Designing a nanobody against a tetratricopeptide repeat protein

How can a binder cover a helical surface where charged side chains lie among tyrosines and other hydrophobic groups? It must pack against the nonpolar parts while finding partners for any charges it shields from water. Here that surface belongs to a tetratricopeptide repeat protein from Kamptonema, and the binder is a nanobody. Every structure and outcome below is computed, and none comes from a binding measurement.

Target sequence: MKEEIEADYIKAERAYMQGEYAQAVAIIDLLAEKFPDCPSVHLFRGYIYGYGLEEYEIATQEYELVLTLAPHDQELVNNALRGTVYNETLLKVRQNQTRR

Starting nanobody: QVQLQESGGGLVQAGGSLRLSCAASGGASSFFRRGWFRQAPGKEREFVAASTAFARSKYYADSVRGRFTISRDNAKNTVYLEMNSLKPEDTAVYYCAAADGPLPLYPDASGYQFWGQGTQVTVSS

The predicted pose of the binder on its target:
Amino acid sequence: MKEEIEADYIKAERAYMQGEYAQAVAIIDLLAEKFPDCPSVHLFRGYIYGYGLEEYEIATQEYELVLTLAPHDQELVNNALRGTVYNETLLKVRQNQTRR
Amino acid sequence: QVQLQESGGGLVQAGGSLRLSCAASGGASSFFRRGWFRQAPGKEREFVAASTAFARSKYYADSVRGRFTISRDNAKNTVYLEMNSLKPEDTAVYYCAAADGPLPLYPDASGYQFWGQGTQVTVSS
């Protein structure tokens, strides 16, 4: 990972881990625009939107993009699929509570 | 099955140093986050330190910041807690923990799925 990506990635992760989701989103969105073909950036963007902001549809789209960009990277694939299952589970809970 | 084993606890005088180790075995080798918690007699388990695998970010409770260092050795699948300038208040059973997913809020014990059995650290005056 290039030094620029690594530095901003670390800042986004720190914000995310501290619950500063607006800051994490601001950084990771810029990284995704700058490096749209980097599957690690999309994986982490999925984490922030799904696990942090409970924006499950956006997170699932990011995980699907990871699978498209790096279909043979087993670690990235496994992480994207785990995130998708998490999102699907939480969407079912939300739908049951809101009658959608 | 994932198993975590702590080692390196013991008795040390105030101002002294100690290094704890936590070796992981079984299951998938990737963990999003490794952490250390501690529990003194009669108190709730509290967060000490955490480290992430990919960003190599490190997080510390305020009470240990500047004195404790978390680090890792990927070849051994082991994380360490280097404890310096130890105080009697650091006396506790220390537990290592691992999270297999990217849950936020690293100081919350509920975000860690795997736990070691603990190692006693005693700091005497």

Numbering runs sequentially along each chain, without an antibody scheme. All mutations lie in the nanobody's binding loops, CDR1 to CDR3. Each trial is built on and compared with the reference, the best design so far, which is initially the starting nanobody.

Q: What follows from T to S at position 52 and R to F at position 56, both in CDR2?

A: Predicted binding is weaker. In the reference, T52 packs against and hydrogen-bonds to target E13, while R56 forms a salt bridge with target E6. Serine offers less packing and phenylalanine has no charge, so either may be responsible. The variant cannot be placed reliably, which leaves its contacts unknown.

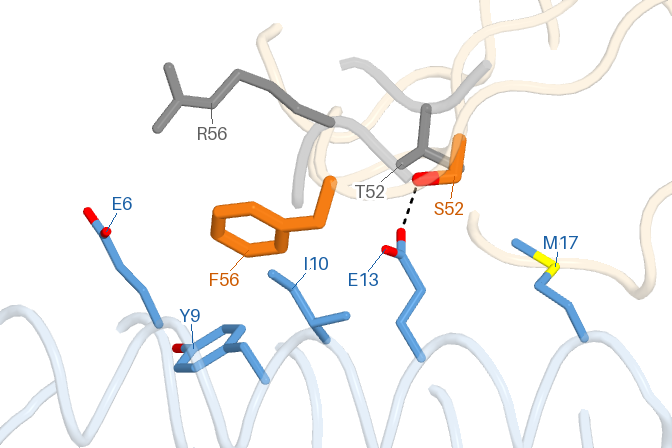
T to S at position 52 and R to F at position 56 near target E6 and E13, with old side chains gray, new ones orange and target residues blue. Here and below, any dashes link polar atoms that lie close in one sampled model; only those that persist from model to model count as bonds in the text.

Q: How do S to E at position 57 and L to I at position 105 fare?

A: They bring a predicted loss, with no dependable pose. The original S57 hydrogen-bonds to target E13, which a glutamate might repel. In CDR3, L105 bonds backbone to backbone with target M17, an arrangement that isoleucine's branching could disturb.

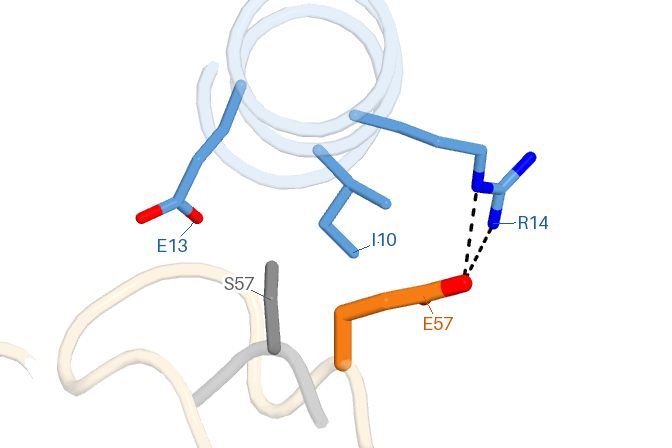
S to E at position 57, beside target I10, E13 and R14.

Q: What about A to L at position 55 with L to M at position 105?

A: The modelled interaction gets weaker. The small A55 fits against target I10 and E13, where leucine may be too bulky. The variant's placement is uncertain, however, and the mutation at the backbone link to target M17 could also matter.

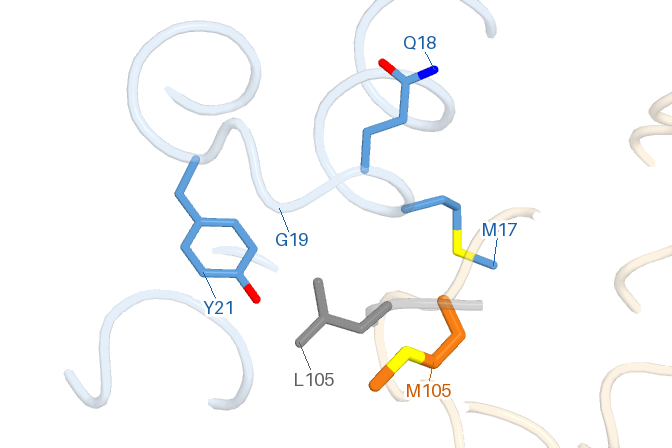
L to M at position 105, near target M17 and Y21.

Q: What is the effect of Y to W at position 59 and Y to M at position 106?

A: The result is a predicted loss. Both original tyrosines lie against target M17, and Y59 also touches target R14 and hydrogen-bonds to target E13. Tryptophan lacks the hydroxyl and methionine the ring, but without a settled pose neither can be singled out.

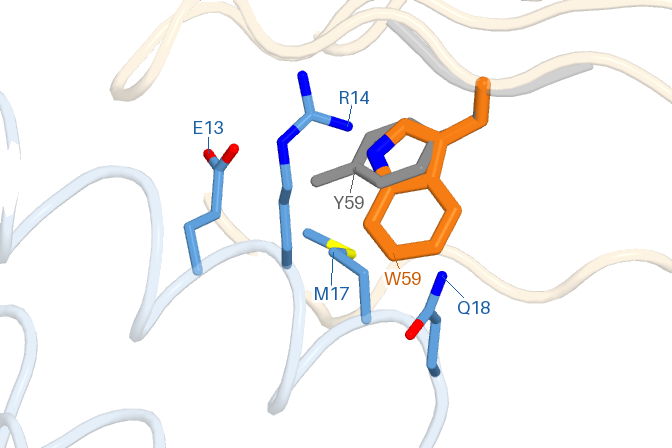
Y to W at position 59, overlaid on the reference pose near target E13, R14 and M17.

Q: What comes of R to K at position 33, S to R at position 57 and Y to M at position 106?

A: Binding is predicted to weaken, and the new geometry is unclear. In the reference, R33 in CDR1 grazes target M17 and Y106 rests against it. Arginine at 57 could in principle pair with target E13, but may be too long to replace serine's hydrogen bond.

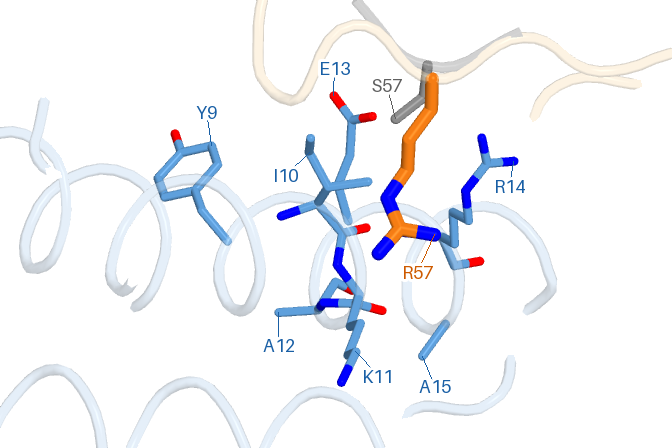
S to R at position 57, overlaid on the reference pose near target I10, E13 and R14.

Q: How does the design respond to S to D at position 57 and L to K at position 103?

A: Its modelled interaction weakens. Aspartate puts an acid where serine bonds to target E13, and lysine puts a charge where leucine meets the ring of target Y51. Both are plausible mismatches, though no trustworthy pose confirms them.

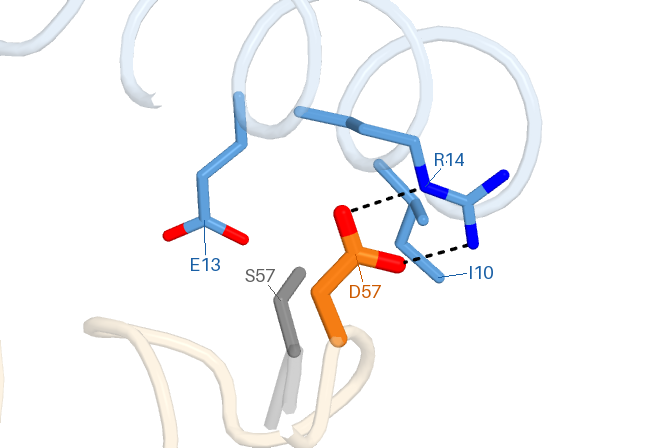
S to D at position 57, with target I10, E13 and R14.

Q: What happens with T to Y at position 52, F to N at position 54 and G to W at position 101?

A: There is a predicted loss, and the complex is poorly defined. Large rings replace T52, a partner of target E13, and G101, which skims target R82, so crowding is possible. F54 has no consistent target contact in this reference.

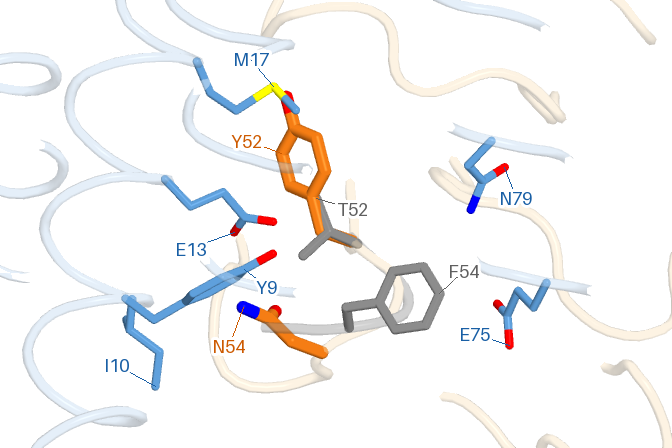
T to Y at position 52 and F to N at position 54, overlaid on the reference pose near target Y9 and E13.

Q: Within CDR3, what do G to S at position 101, P to L at position 102 and L to I at position 105 do?

A: They weaken predicted binding. The original P102 nestles against target Y47 and Y51 while its backbone hydrogen-bonds to target Y16. Losing proline's rigidity may unsettle the loop, although the variant gives no reliable structure to check.

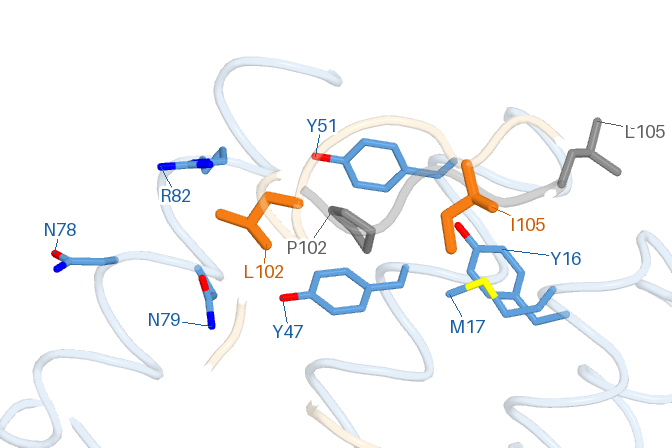
P to L at position 102 and L to I at position 105, overlaid on the reference pose near target Y16, M17, Y47 and Y51.

Q: What results from F to L at position 31, G to L at position 101 and L to G at position 105?

A: The predicted gain is large, and this variant replaces the starting design as the reference. Position 31 has no lasting contact before or after. L101 brushes target Y51 as well as R82, and G105 keeps the backbone bond to target M17. Elsewhere, A55 gains a backbone hydrogen bond to target E13, and P104 gains packing against target M17. The loops may seat better, but these modest changes do not fully explain the gain.

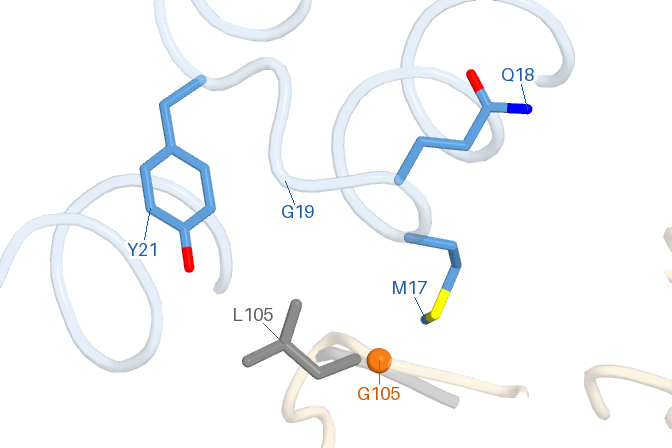
L to G at position 105, near target M17 and Y21.

Q: How do D to E at position 100, P to Q at position 102 and L to A at position 103 compare?

A: Predicted binding is far weaker, with no clear pose. In the reference, the backbones of D100 and P102 bond to target R82 and Y16 respectively, and P102 and L103 together cover target Y47 and Y51. Flexible glutamine and small alanine probably cannot reproduce that fit.

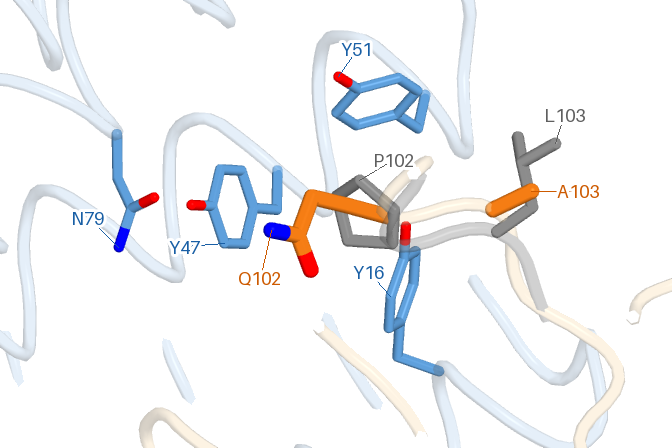
P to Q at position 102 and L to A at position 103, with target Y16, Y47 and Y51.

Q: What about F to I at position 54 with L to R at position 103?

A: Predicted binding is essentially unchanged, so the reference stays. I54 retains the contact that F54 now makes with target Y9 and adds target F44 and Y47. R103 trades leucine's packing against target Y51 for a hydrogen bond to target Y86. The effects may cancel, or both may be small.

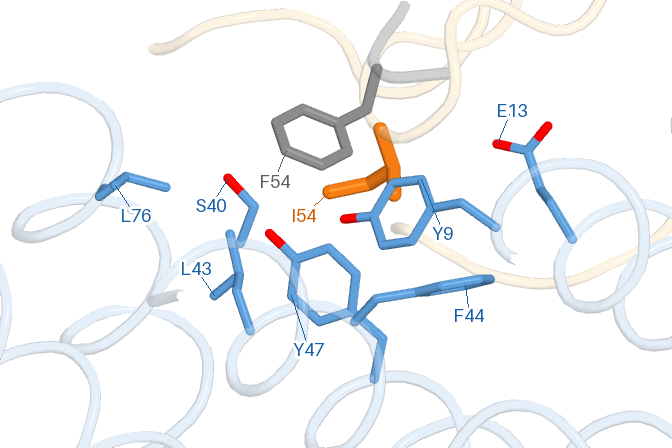
F to I at position 54, among target Y9, F44 and Y47.

Q: What follows from R to N at position 33 and L to F at position 101?

A: A large predicted loss follows, and the variant cannot be positioned with confidence. R33 only grazes target M17, as L101 does target Y51 and R82, so the old contacts hardly explain the size. A rigid ring at 101 may fit the loop poorly.

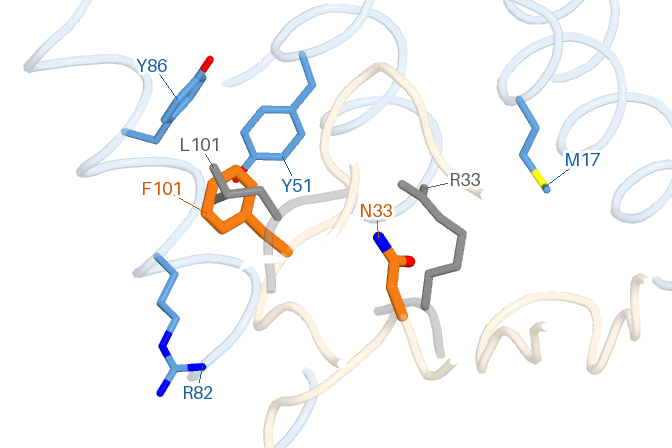
R to N at position 33 and L to F at position 101, with target M17, Y51 and R82.

Q: How do A to K at position 55 and Y to E at position 59 fare?

A: The modelled interaction gets weaker. K55 forms a salt bridge with target E6, and E59 forms one with target R14. Yet alanine's packing and backbone bond to target E13 disappear, as does tyrosine's packing against target M17. The new charge pairs apparently fail to repay those losses.

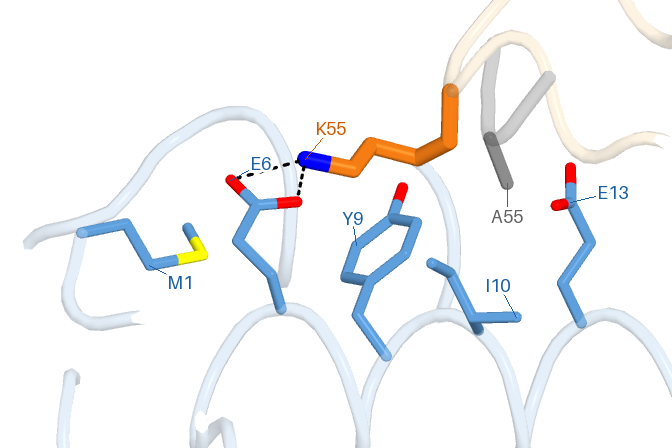
A to K at position 55, near target E6, Y9 and E13.

Q: What is the effect of S to N at position 57 and G to N at position 111?

A: Predicted binding is stronger, and both mutations enter the reference. N57 keeps serine's hydrogen bond to target E13, packs against it, and adds bonds to target R14 and the backbone of target I10, although A55 loses its backbone bond to target E13. A neutral amide can both donate and accept hydrogen bonds, which likely suits these opposite charges. Position 111 makes no stable contact either way, but its contribution is not tested separately.

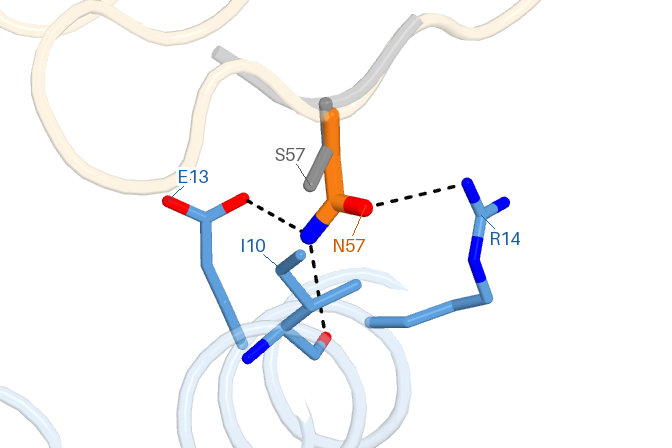
S to N at position 57, beside target I10, E13 and R14.

Q: What happens with F to W at position 54 and N to E at position 57?

A: The pair gives a predicted loss. W54 stays against target Y9 and exchanges target S40 for E13 and F44. E57 gains a salt bridge with target R14 but forfeits asparagine's bonds to target I10 and E13. Binder K58 loses its backbone bond to target R14, while G105 and Y106 gain backbone bonds to target M17. An acid pressed against target E13 may outweigh the additions.

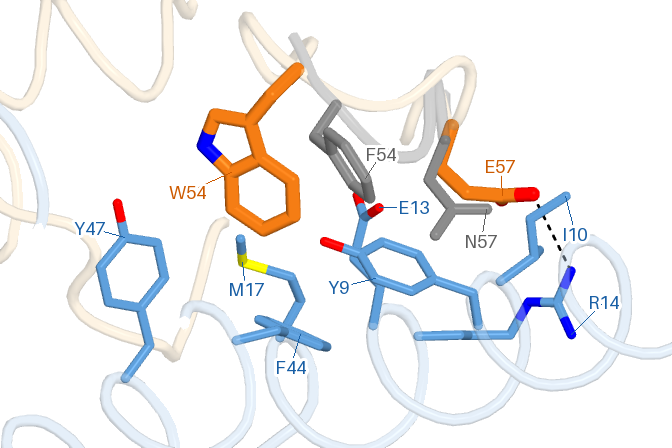
F to W at position 54 and N to E at position 57, with target Y9, E13, R14 and F44.

Q: What comes of R to L at position 33 and G to Q at position 105?

A: The modelled interaction gets stronger, and this variant becomes the reference. L33 packs against target M17, which arginine merely grazes, plausibly because leucine better matches methionine's nonpolar side chain. Q105 lightly touches target Y21, whereas G105 by this stage has no steady contact. L101 now leans on target R82, though F32 leaves target Y47, and K58 and D100 lose backbone bonds to target R14 and R82 respectively.

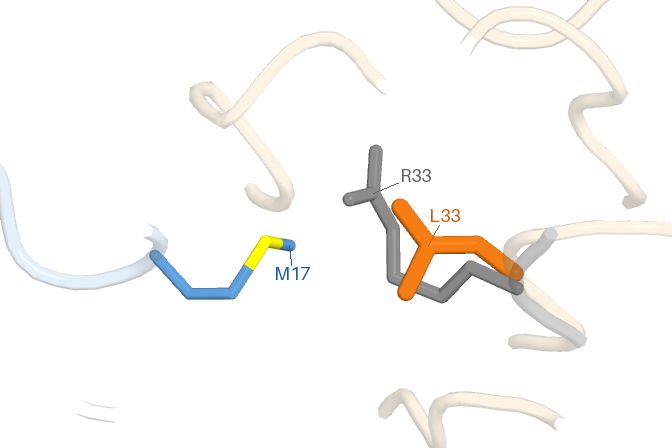
R to L at position 33, beside target M17.

This reference is the best design overall, with far stronger predicted binding than the start and a confidently modelled interface. It carries L31, L33, N57, L101, Q105 and N111.

Final nanobody: QVQLQESGGGLVQAGGSLRLSCAASGGASSLFLRGWFRQAPGKEREFVAASTAFARNKYYADSVRGRFTISRDNAKNTVYLEMNSLKPEDTAVYYCAAADLPLPQYPDASNYQFWGQGTQVTVSS

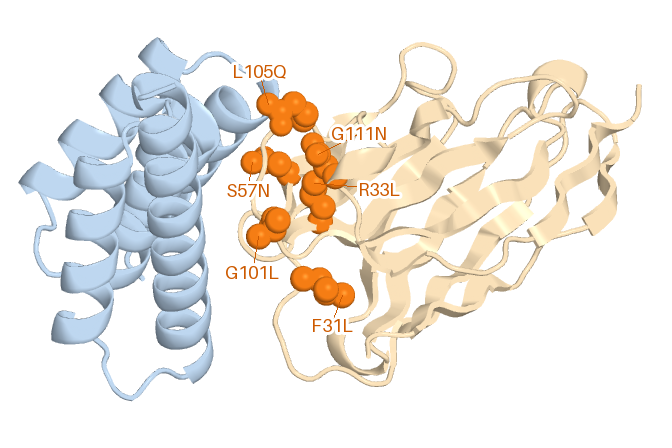
The whole final complex, with the target pale blue, the binder pale orange and side chains that differ from the start as orange spheres.

What does this target want from a binder? Every trial combines mutations, so preferences at single positions are inferences. Around target I10, E13 and R14, the predictions favor compact, neutral CDR2 residues: threonine at 52, alanine at 55 and asparagine at 57. Around target M17, they favor hydrophobic cover from binder F32, L33, Y59, P104 and Y106. Target Y16, Y21, Y47 and Y51 are met by the proline, leucine, proline stretch at 102 to 104, with leucine at 101 against target R82.

Isoleucine at 54 with arginine at 103 appears tolerated, and glycine and glutamine at 105 each accompany a predicted gain. The predictions disfavor designs with a charge at 57, an aromatic ring at 101 or no proline at 102, and those that buy salt bridges at the cost of close contact with target E13 and M17.